The target is a carrier domain-containing protein from the bacterial family Hyphomonadaceae, and the sequence here may be just one domain of it. The site spans several helical stretches and the loops beside them, and the binder is an antibody Fv.

Target sequence: MSAREDRLSDIRMIVAHAIGLTPADMADEVDLLTTFTADWREIGTAITRIEEKYRVSIPMDEVGKNPTILSIYRATTHHANWPE

Starting design: VH: DVQLQESGPSLVKPSQTLSLTCSVTGDSVTKAGWSWIRKFPGNRLEYMGYVLNARIIYYNPSLKSRISITRDTSKNQYYLDLNSVTTEDTATYYCANLRRNYWGQGTLVTVSA VL: DIVLTQSPATLSVTPGNSVSLSCRASQSVDEFLHWYQQKSHESPRLLIKYATERHSGIPSRFSGSGSGTDFTLSINSVETEDFGMYFCQQRLDSPLTFGGGTKLEIK

This is the structural model for those sequences.
């Protein structure tokens, strides 16, 4: 797997666990709040775990009003200065 | 309190389509994660697939050419269709939502001439 | 497909004693390993989620450990209602897969 795929997979795993799902249950483009009935506390937990793992700060407003695994990944890449 | 109940035939002839219904009470099939799982004789469990929404449906690749999972939100039901069955499809079929830990009681379907 | 190998296939135990059931994955599944109990004519009952987290209402004599490829379900002081089949399930990658099961039976 590429480094991008590994990082996306890590983000998916952290988000899945934080909201009470598993990675195989999820699609990366799907709204976590409406489709999976996550709440903002669970999203915040995911973000905190990502911040700790990668030693970054991710403002919650950057994950968007309709947070997805992809929007969280994109916010993480921006603040971690990952390529792509 | 949430209940899932499988219904459908207990005997299906080879080459026919196995069709099962899962009736859900106490929660909505519009939520994600409604799946079908089967248990073969000899205790082997196989995850068959799930429906996420109208556009995103996952099927186990071993079944992809034969399986269809659909839902009817007005009846709060979802369905399994398995085409071209053989005796190897004899199993107990469960409807389930793994995220919410809901399981039906299971229904035995025998495929026999 | 990720293969889960459970051992032993059958485990005989006298009530009151403790046991450990093994599940080994063919590749890492991180913490996305769940344990189920299934008694005859019943649906699977979730015991442990995410390798170590007891599901609500599950007695404390059940515990899970491990991550990656090697996982253990421990039952301290087995009770008569604990006899039955035990399955592990990985939920990291599609297709979801189950282990072949361990039968826990009275010695």

Binder residues carry the prefix H: for the heavy chain or L: for the light chain, numbered sequentially along each chain. Residues without a prefix belong to the target. The site takes in helical M13, A16, H17 and I19, a loop from G20 to T22, helical P23 to D25, and a second patch around T35, F36, T37 and E42. Every structure and binding effect described here is a computational prediction, with nothing measured.

Each design is built on the running best and compared with it. The first swaps R to D at position H:99 and F to Y at position L:32. H:R99 hydrogen-bonds to T37 and the backbones of I19 and F36 while resting on L21, and L:F32 lies against M13, H17, T22 and P23. The result is a far poorer predicted binder, with no reliable pose. Aspartate cannot donate arginine's hydrogen bonds, a plausible cost, though the tyrosine may contribute.

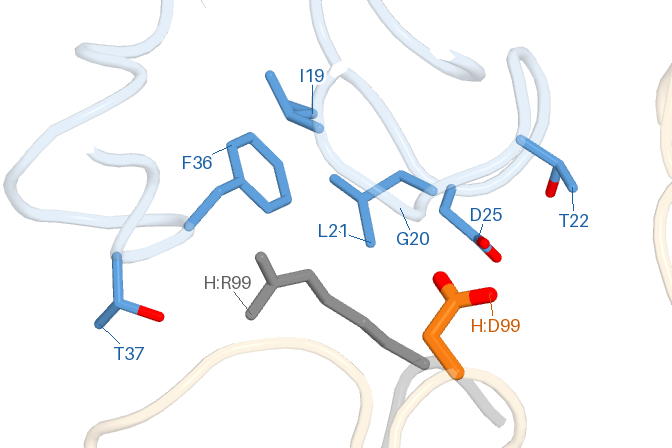
R to D at H:99, overlaid on the earlier pose near I19, F36 and T37, with the old side chain gray, the new one orange and target residues blue. Each close-up shows one of several predicted models, with close polar atoms joined by dashes; some don't hold up in repeat predictions, and the text doesn't count them.

Still on the starting design, we swap E to H at position L:53, where the glutamate hydrogen-bonds to H17. This design ranks far lower and cannot be placed with confidence. Histidine is shorter and lacks the negative charge, so it may be a less suitable partner for the target's own histidine.

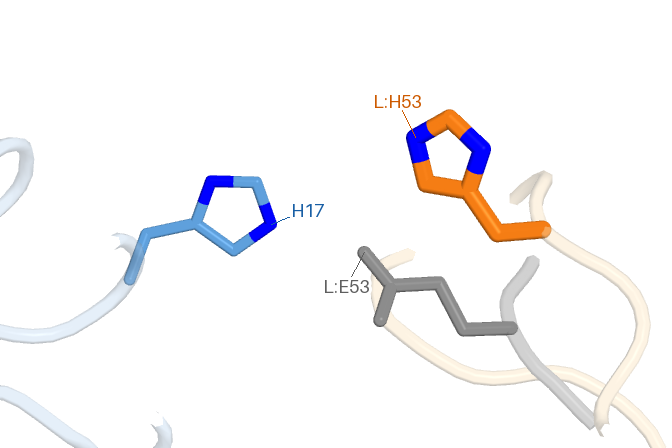
E to H at L:53, shown with H17.

Next come Y to F at position H:50 and H to N at position L:34. The tyrosine hydrogen-bonds to the backbone of D25, and the histidine only grazes T22. Together they make a much poorer predicted binder with an uncertain pose. Phenylalanine lacks the hydroxyl for that bond, but the effects of the swaps cannot be separated.

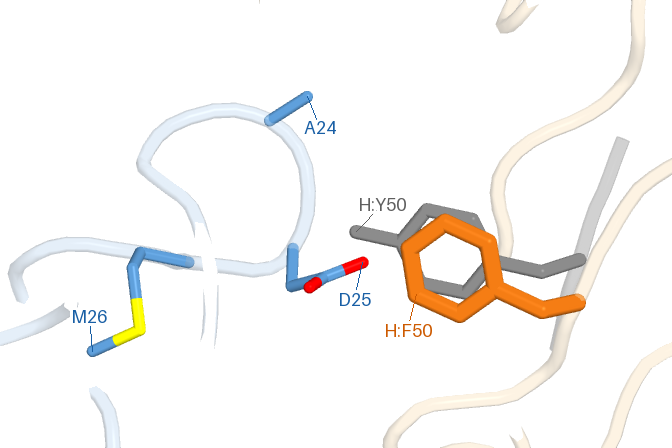
Y to F at H:50, with A24, D25 and M26.

What about F to D at position L:32 alone? The ring there touches M13, H17, T22 and P23. The design ranks far lower, and no dependable complex emerges. A small charged group probably cannot replace a broad nonpolar face against methionine and proline.

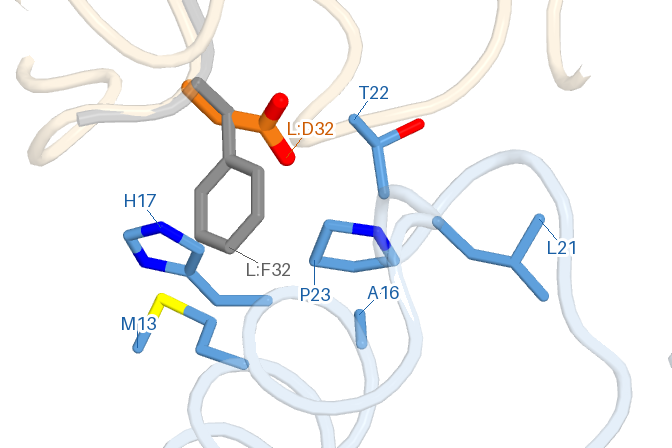
F to D at L:32, laid onto the earlier pose among M13, H17, T22 and P23.

The next design pairs L to V at position H:52 with Y to K at position L:50. The leucine sits against T35 and F36. The tyrosine covers H17 and G20 and hydrogen-bonds to the backbones of G20 and L21. Predicted binding is far poorer, and the pose is unresolved. Valine has less reach and lysine has no flat face, so either could be responsible.

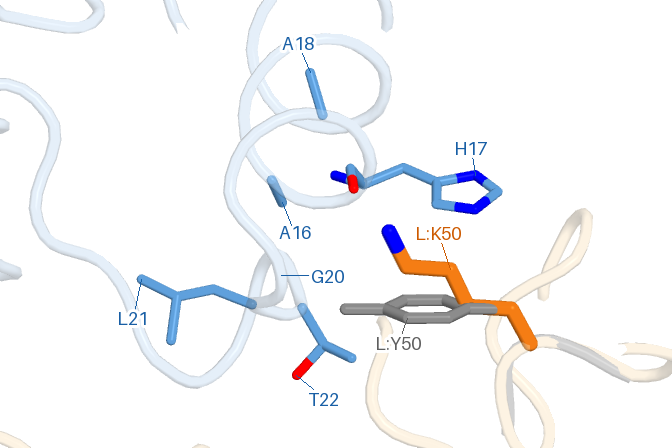
Y to K at L:50, superimposed on the earlier pose beside H17, G20 and L21.

Swapping L to W at position H:52 puts a bigger side chain where leucine meets T35 and F36. It ranks much lower, without a trustworthy pose. The rigid double ring may not fit the space that leucine occupies.

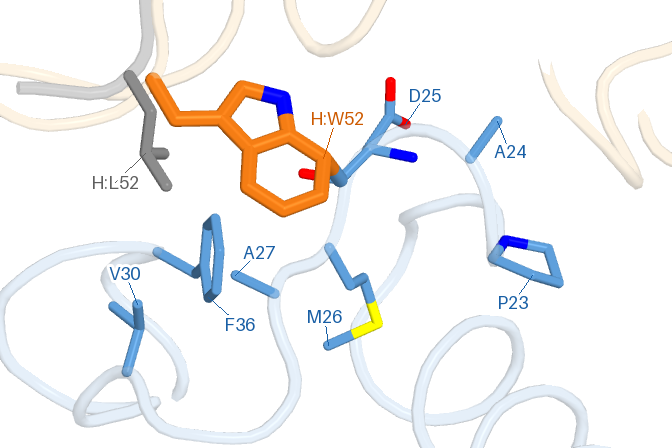
L to W at H:52, with target residues including A24, D25 and F36.

In the light chain, H to F at position L:34 joins R to L at position L:91. The histidine brushes T22, while the arginine lies against T22 and hydrogen-bonds to it through its own backbone. This is a far poorer predicted binder. With no firm pose the cause is unclear, although both swaps remove polar groups beside the threonine.

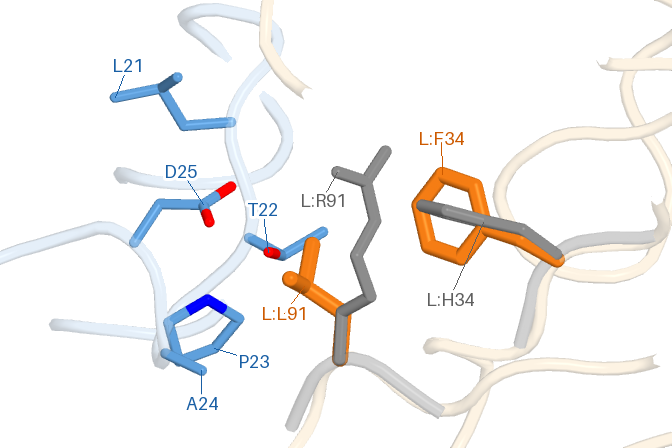
R to L at L:91 and H to F at L:34, laid onto the earlier pose near L21, T22 and P23.

Another pair is Y to H at position H:50 and F to P at position L:32, replacing the hydrogen bond to D25's backbone and the ring against M13, H17, T22 and P23. The design ranks far lower and has no settled pose. Proline removes the ring and may distort its loop, while histidine may fall short of the tyrosine's partner.

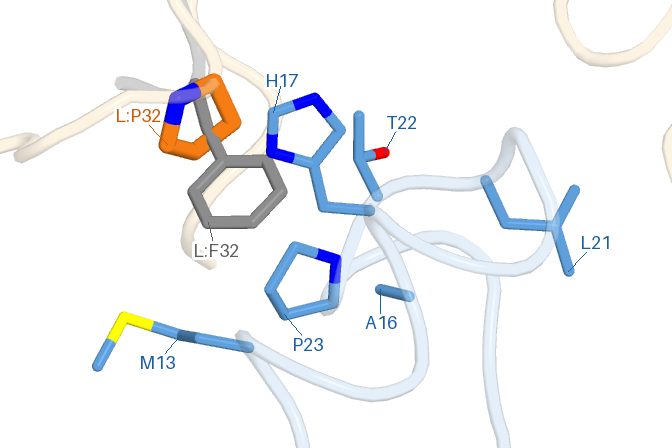
F to P at L:32, placed on the earlier pose with M13, H17, T22 and P23.

Now take D to Y at position L:30, where aspartate touches M13. This design is a far better predicted binder and becomes the running best. Tyrosine also contacts M13, and elsewhere H:L52 loses touch with T35. The partner is unchanged, so the gain probably lies in the quality of the contact: an aromatic ring suits methionine's nonpolar, sulfur-bearing side chain better than a carboxylate does.

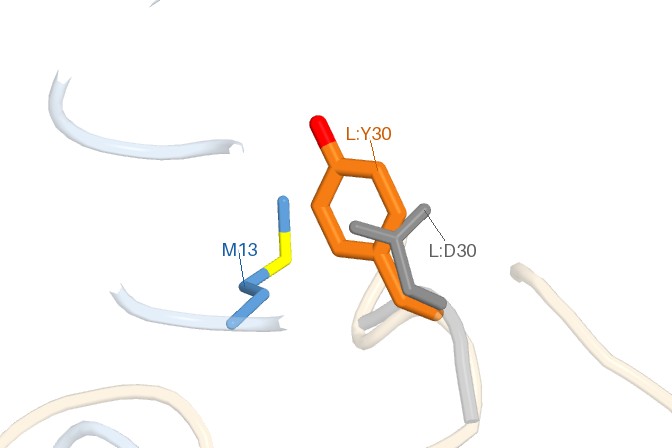
D to Y at L:30, next to M13.

With L:Y30 in place, we swap Y to M at position H:50 and F to M at position L:32. In this model H:Y50 hydrogen-bonds to the backbone of A24, and L:F32 keeps its earlier neighbors. The pair ranks lower. H:M50 touches D25 without a hydrogen bond, and L:M32 holds M13, T22 and P23 but loses H17. H:R99 also gives up its bond to T37. New contacts from L:L92 to M13 and L:L96 to A24 apparently do not compensate.

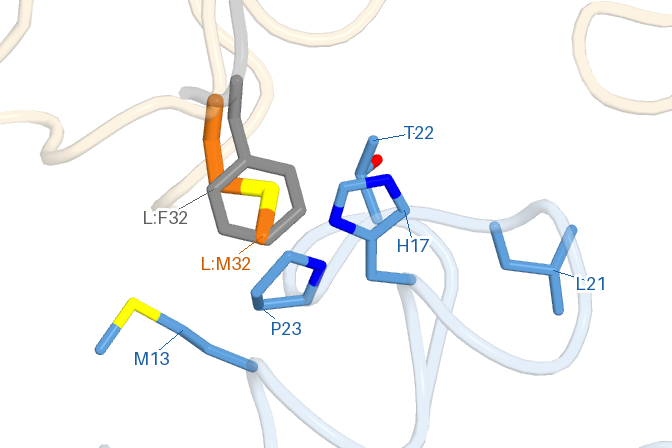
F to M at L:32, with M13, H17, T22 and P23.

The following design combines Y to R at position H:50 with R to Y at position L:91. The old tyrosine bonds to A24's backbone, while the old arginine leans on T22 and uses its backbone to bond with T22 and A24. It ranks higher, and both swaps enter the running best. H:R50 forms a salt bridge with D25. L:Y91 spreads over G20, L21 and T22, keeping the backbone bond to T22 and adding a hydrogen bond to G20's backbone. A matched charge and a ring that can hydrogen-bond both look helpful, but neither is tested alone.

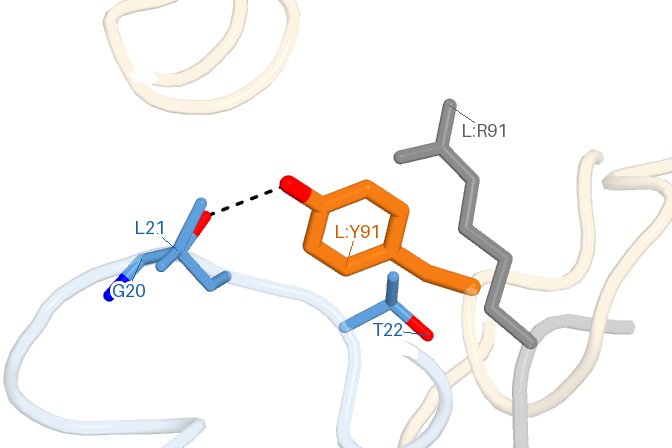
R to Y at L:91, beside G20, L21 and T22.

From there, the swaps are G to L at position H:33 and I to L at position H:56. The glycine has no consistent target contact, and the isoleucine just skims T35. The result is a better predicted binder, so both are carried forward. H:L33 now rests against D25, while H:L56 makes no lasting contact. L:Y50 also picks up contact with G20 and a bond to L21's backbone. Filling space beside D25 is a reasonable explanation, though an indirect effect of H:L56 remains possible.

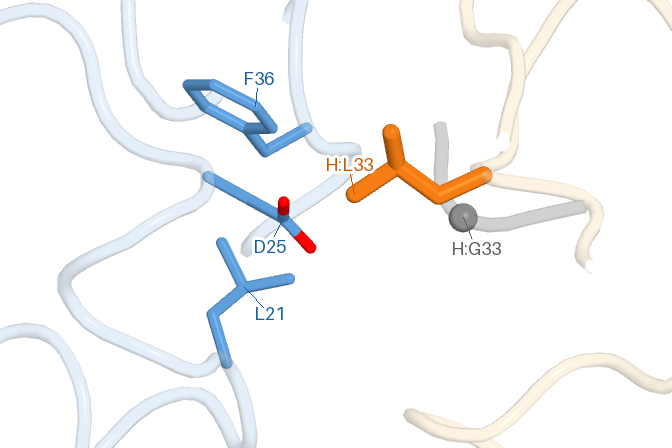
G to L at H:33 near L21, D25 and F36, with the old binder laid onto the new pose.

Next, E to L at position L:53 accompanies Y to W at position L:91. The glutamate bonds to H17, and the tyrosine bonds to G20's backbone while touching L21 and T22. This design ranks far lower. L:L53 hardly reaches H17, and L:W91 stays on L21 and T22 but loses the bond to G20. Each swap removes a hydrogen bond, which may explain the drop.

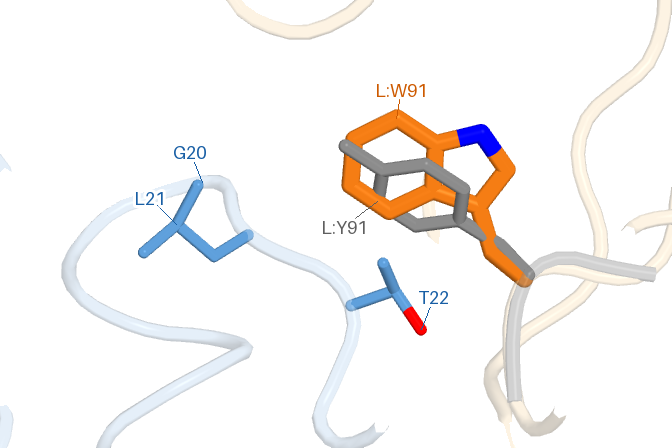
Y to W at L:91, with G20, L21 and T22.

Consider R to K at position H:99 with L to K at position L:92. The arginine now forms a salt bridge with E42, bonds to the backbones of I19 and F36, and touches G20 and L21. The leucine's backbone bonds to T22. The outcome is a much poorer predicted binder. H:K99 bonds to the backbones of I19, F36 and T37 but loses E42, and L:K92 shifts to M13 and the backbone of A24. The missing salt bridge and a charge near methionine could both hurt.

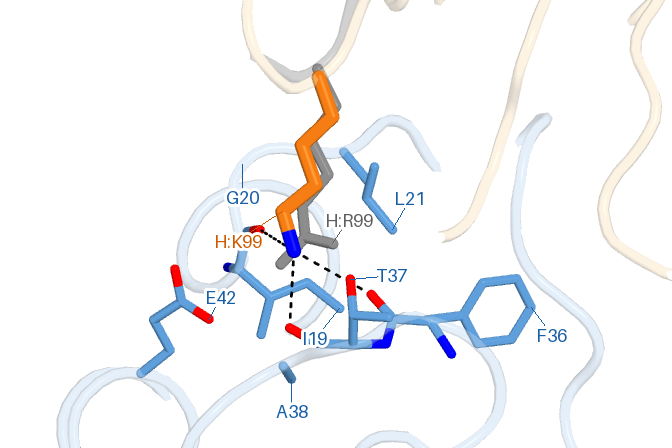
R to K at H:99, among I19, F36, T37 and E42.

R to K at position H:99 is also paired with Y to D at position L:30, replacing the same arginine network and returning the tyrosine on M13 to aspartate. This design ranks lower. Here lysine keeps the E42 salt bridge and the I19 bond but loses F36, while L:D30 still touches M13. Undoing the earlier gain at L:30 could account for the decline. Still, lysine's single amino group reproduces only part of arginine's network in either design.

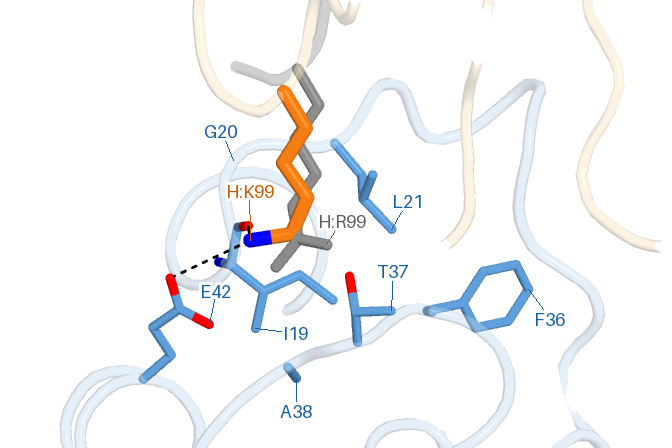
R to K at H:99 in this pairing, with I19, L21, F36 and E42.

On its own, L to R at position H:52 replaces a leucine that lies against F36. It makes a far poorer predicted binder. Arginine touches T35 and leaves F36, suggesting that a long charged chain is a poor substitute for this compact nonpolar contact.

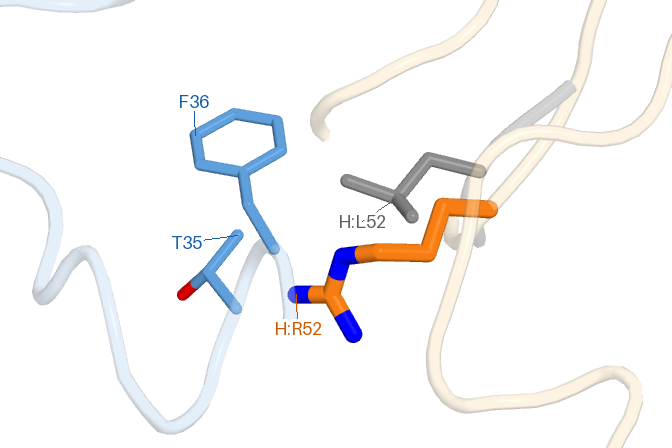
L to R at H:52, with T35 and F36.

Then V to I at position H:29 is combined with F to D at position L:32. The valine has no regular contact with the target, and the phenylalanine meets M13, A16, H17 and P23. The design ranks much lower, with no credible pose. Aspartate at L:32 had that effect alone earlier, making it the likelier cause.

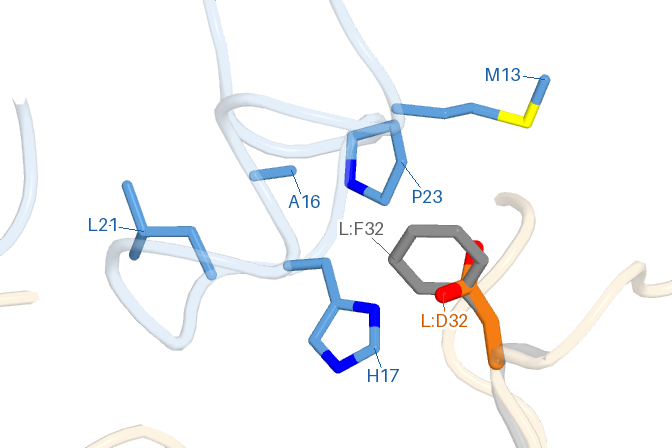
F to D at L:32, overlaid on the earlier pose with M13, A16, H17 and P23.

Swapping Y to N at position L:50 replaces a ring that covers H17 and G20 and bonds to L21's backbone. Predicted binding is far poorer. Asparagine retains only the H17 contact, and both L:E31 and L:E53 lose their hydrogen bonds to H17. The tyrosine may therefore help position its neighbors as well as making contacts itself.

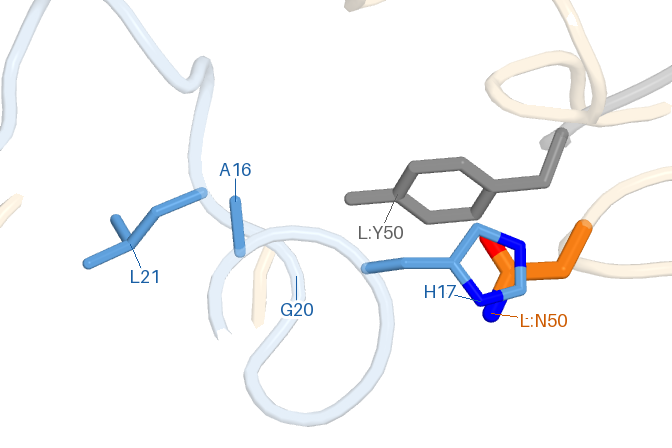
Y to N at L:50, with H17, G20 and L21.

The best design overall carries L:Y30, H:R50, L:Y91, H:L33 and H:L56. It is a far better predicted binder than the start, and its interface is modelled with confidence.

Final design: VH: DVQLQESGPSLVKPSQTLSLTCSVTGDSVTKALWSWIRKFPGNRLEYMGRVLNARLIYYNPSLKSRISITRDTSKNQYYLDLNSVTTEDTATYYCANLRRNYWGQGTLVTVSA VL: DIVLTQSPATLSVTPGNSVSLSCRASQSVYEFLHWYQQKSHESPRLLIKYATERHSGIPSRFSGSGSGTDFTLSINSVETEDFGMYFCQQYLDSPLTFGGGTKLEIK

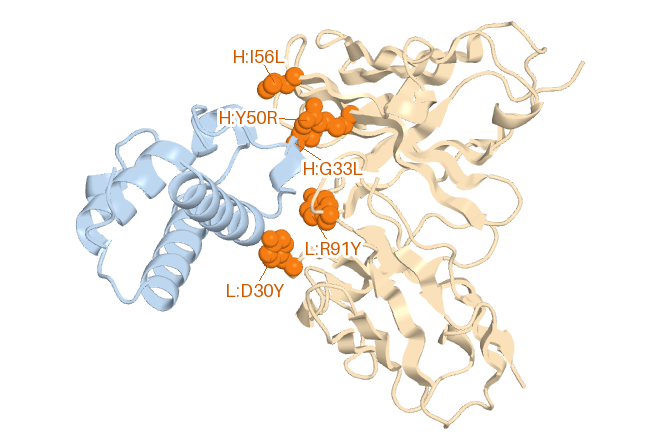
The whole final complex, with the target pale blue, the binder pale orange and the side chains that differ from the start as orange spheres.

Against this target, the predictions favor aromatic light-chain residues: tyrosine at L:30 against M13, and phenylalanine at L:32 across M13, A16, H17 and P23. Along the G20 to T22 loop they favor tyrosines at L:50 and L:91, which offer both a flat face and a hydrogen bond to the target's backbone. H17 is partnered by glutamates at L:31 and L:53, though only the latter is varied here.

On the heavy chain, the predictions favor arginines facing the acidic residues, with H:R50 at D25 and H:R99 at E42, where it also bonds to nearby backbone. Leucines sit against F36 from H:52 and beside D25 from H:33. Support for H:R50, L:Y91 and H:L33 comes only from paired swaps.

The clearest changes to avoid are aspartate at L:30 or L:32, asparagine at L:50, histidine at L:53, and tryptophan or arginine at H:52. Every design that replaces H:R99 or L:F32 ranks lower, so the predictions favor leaving both in place.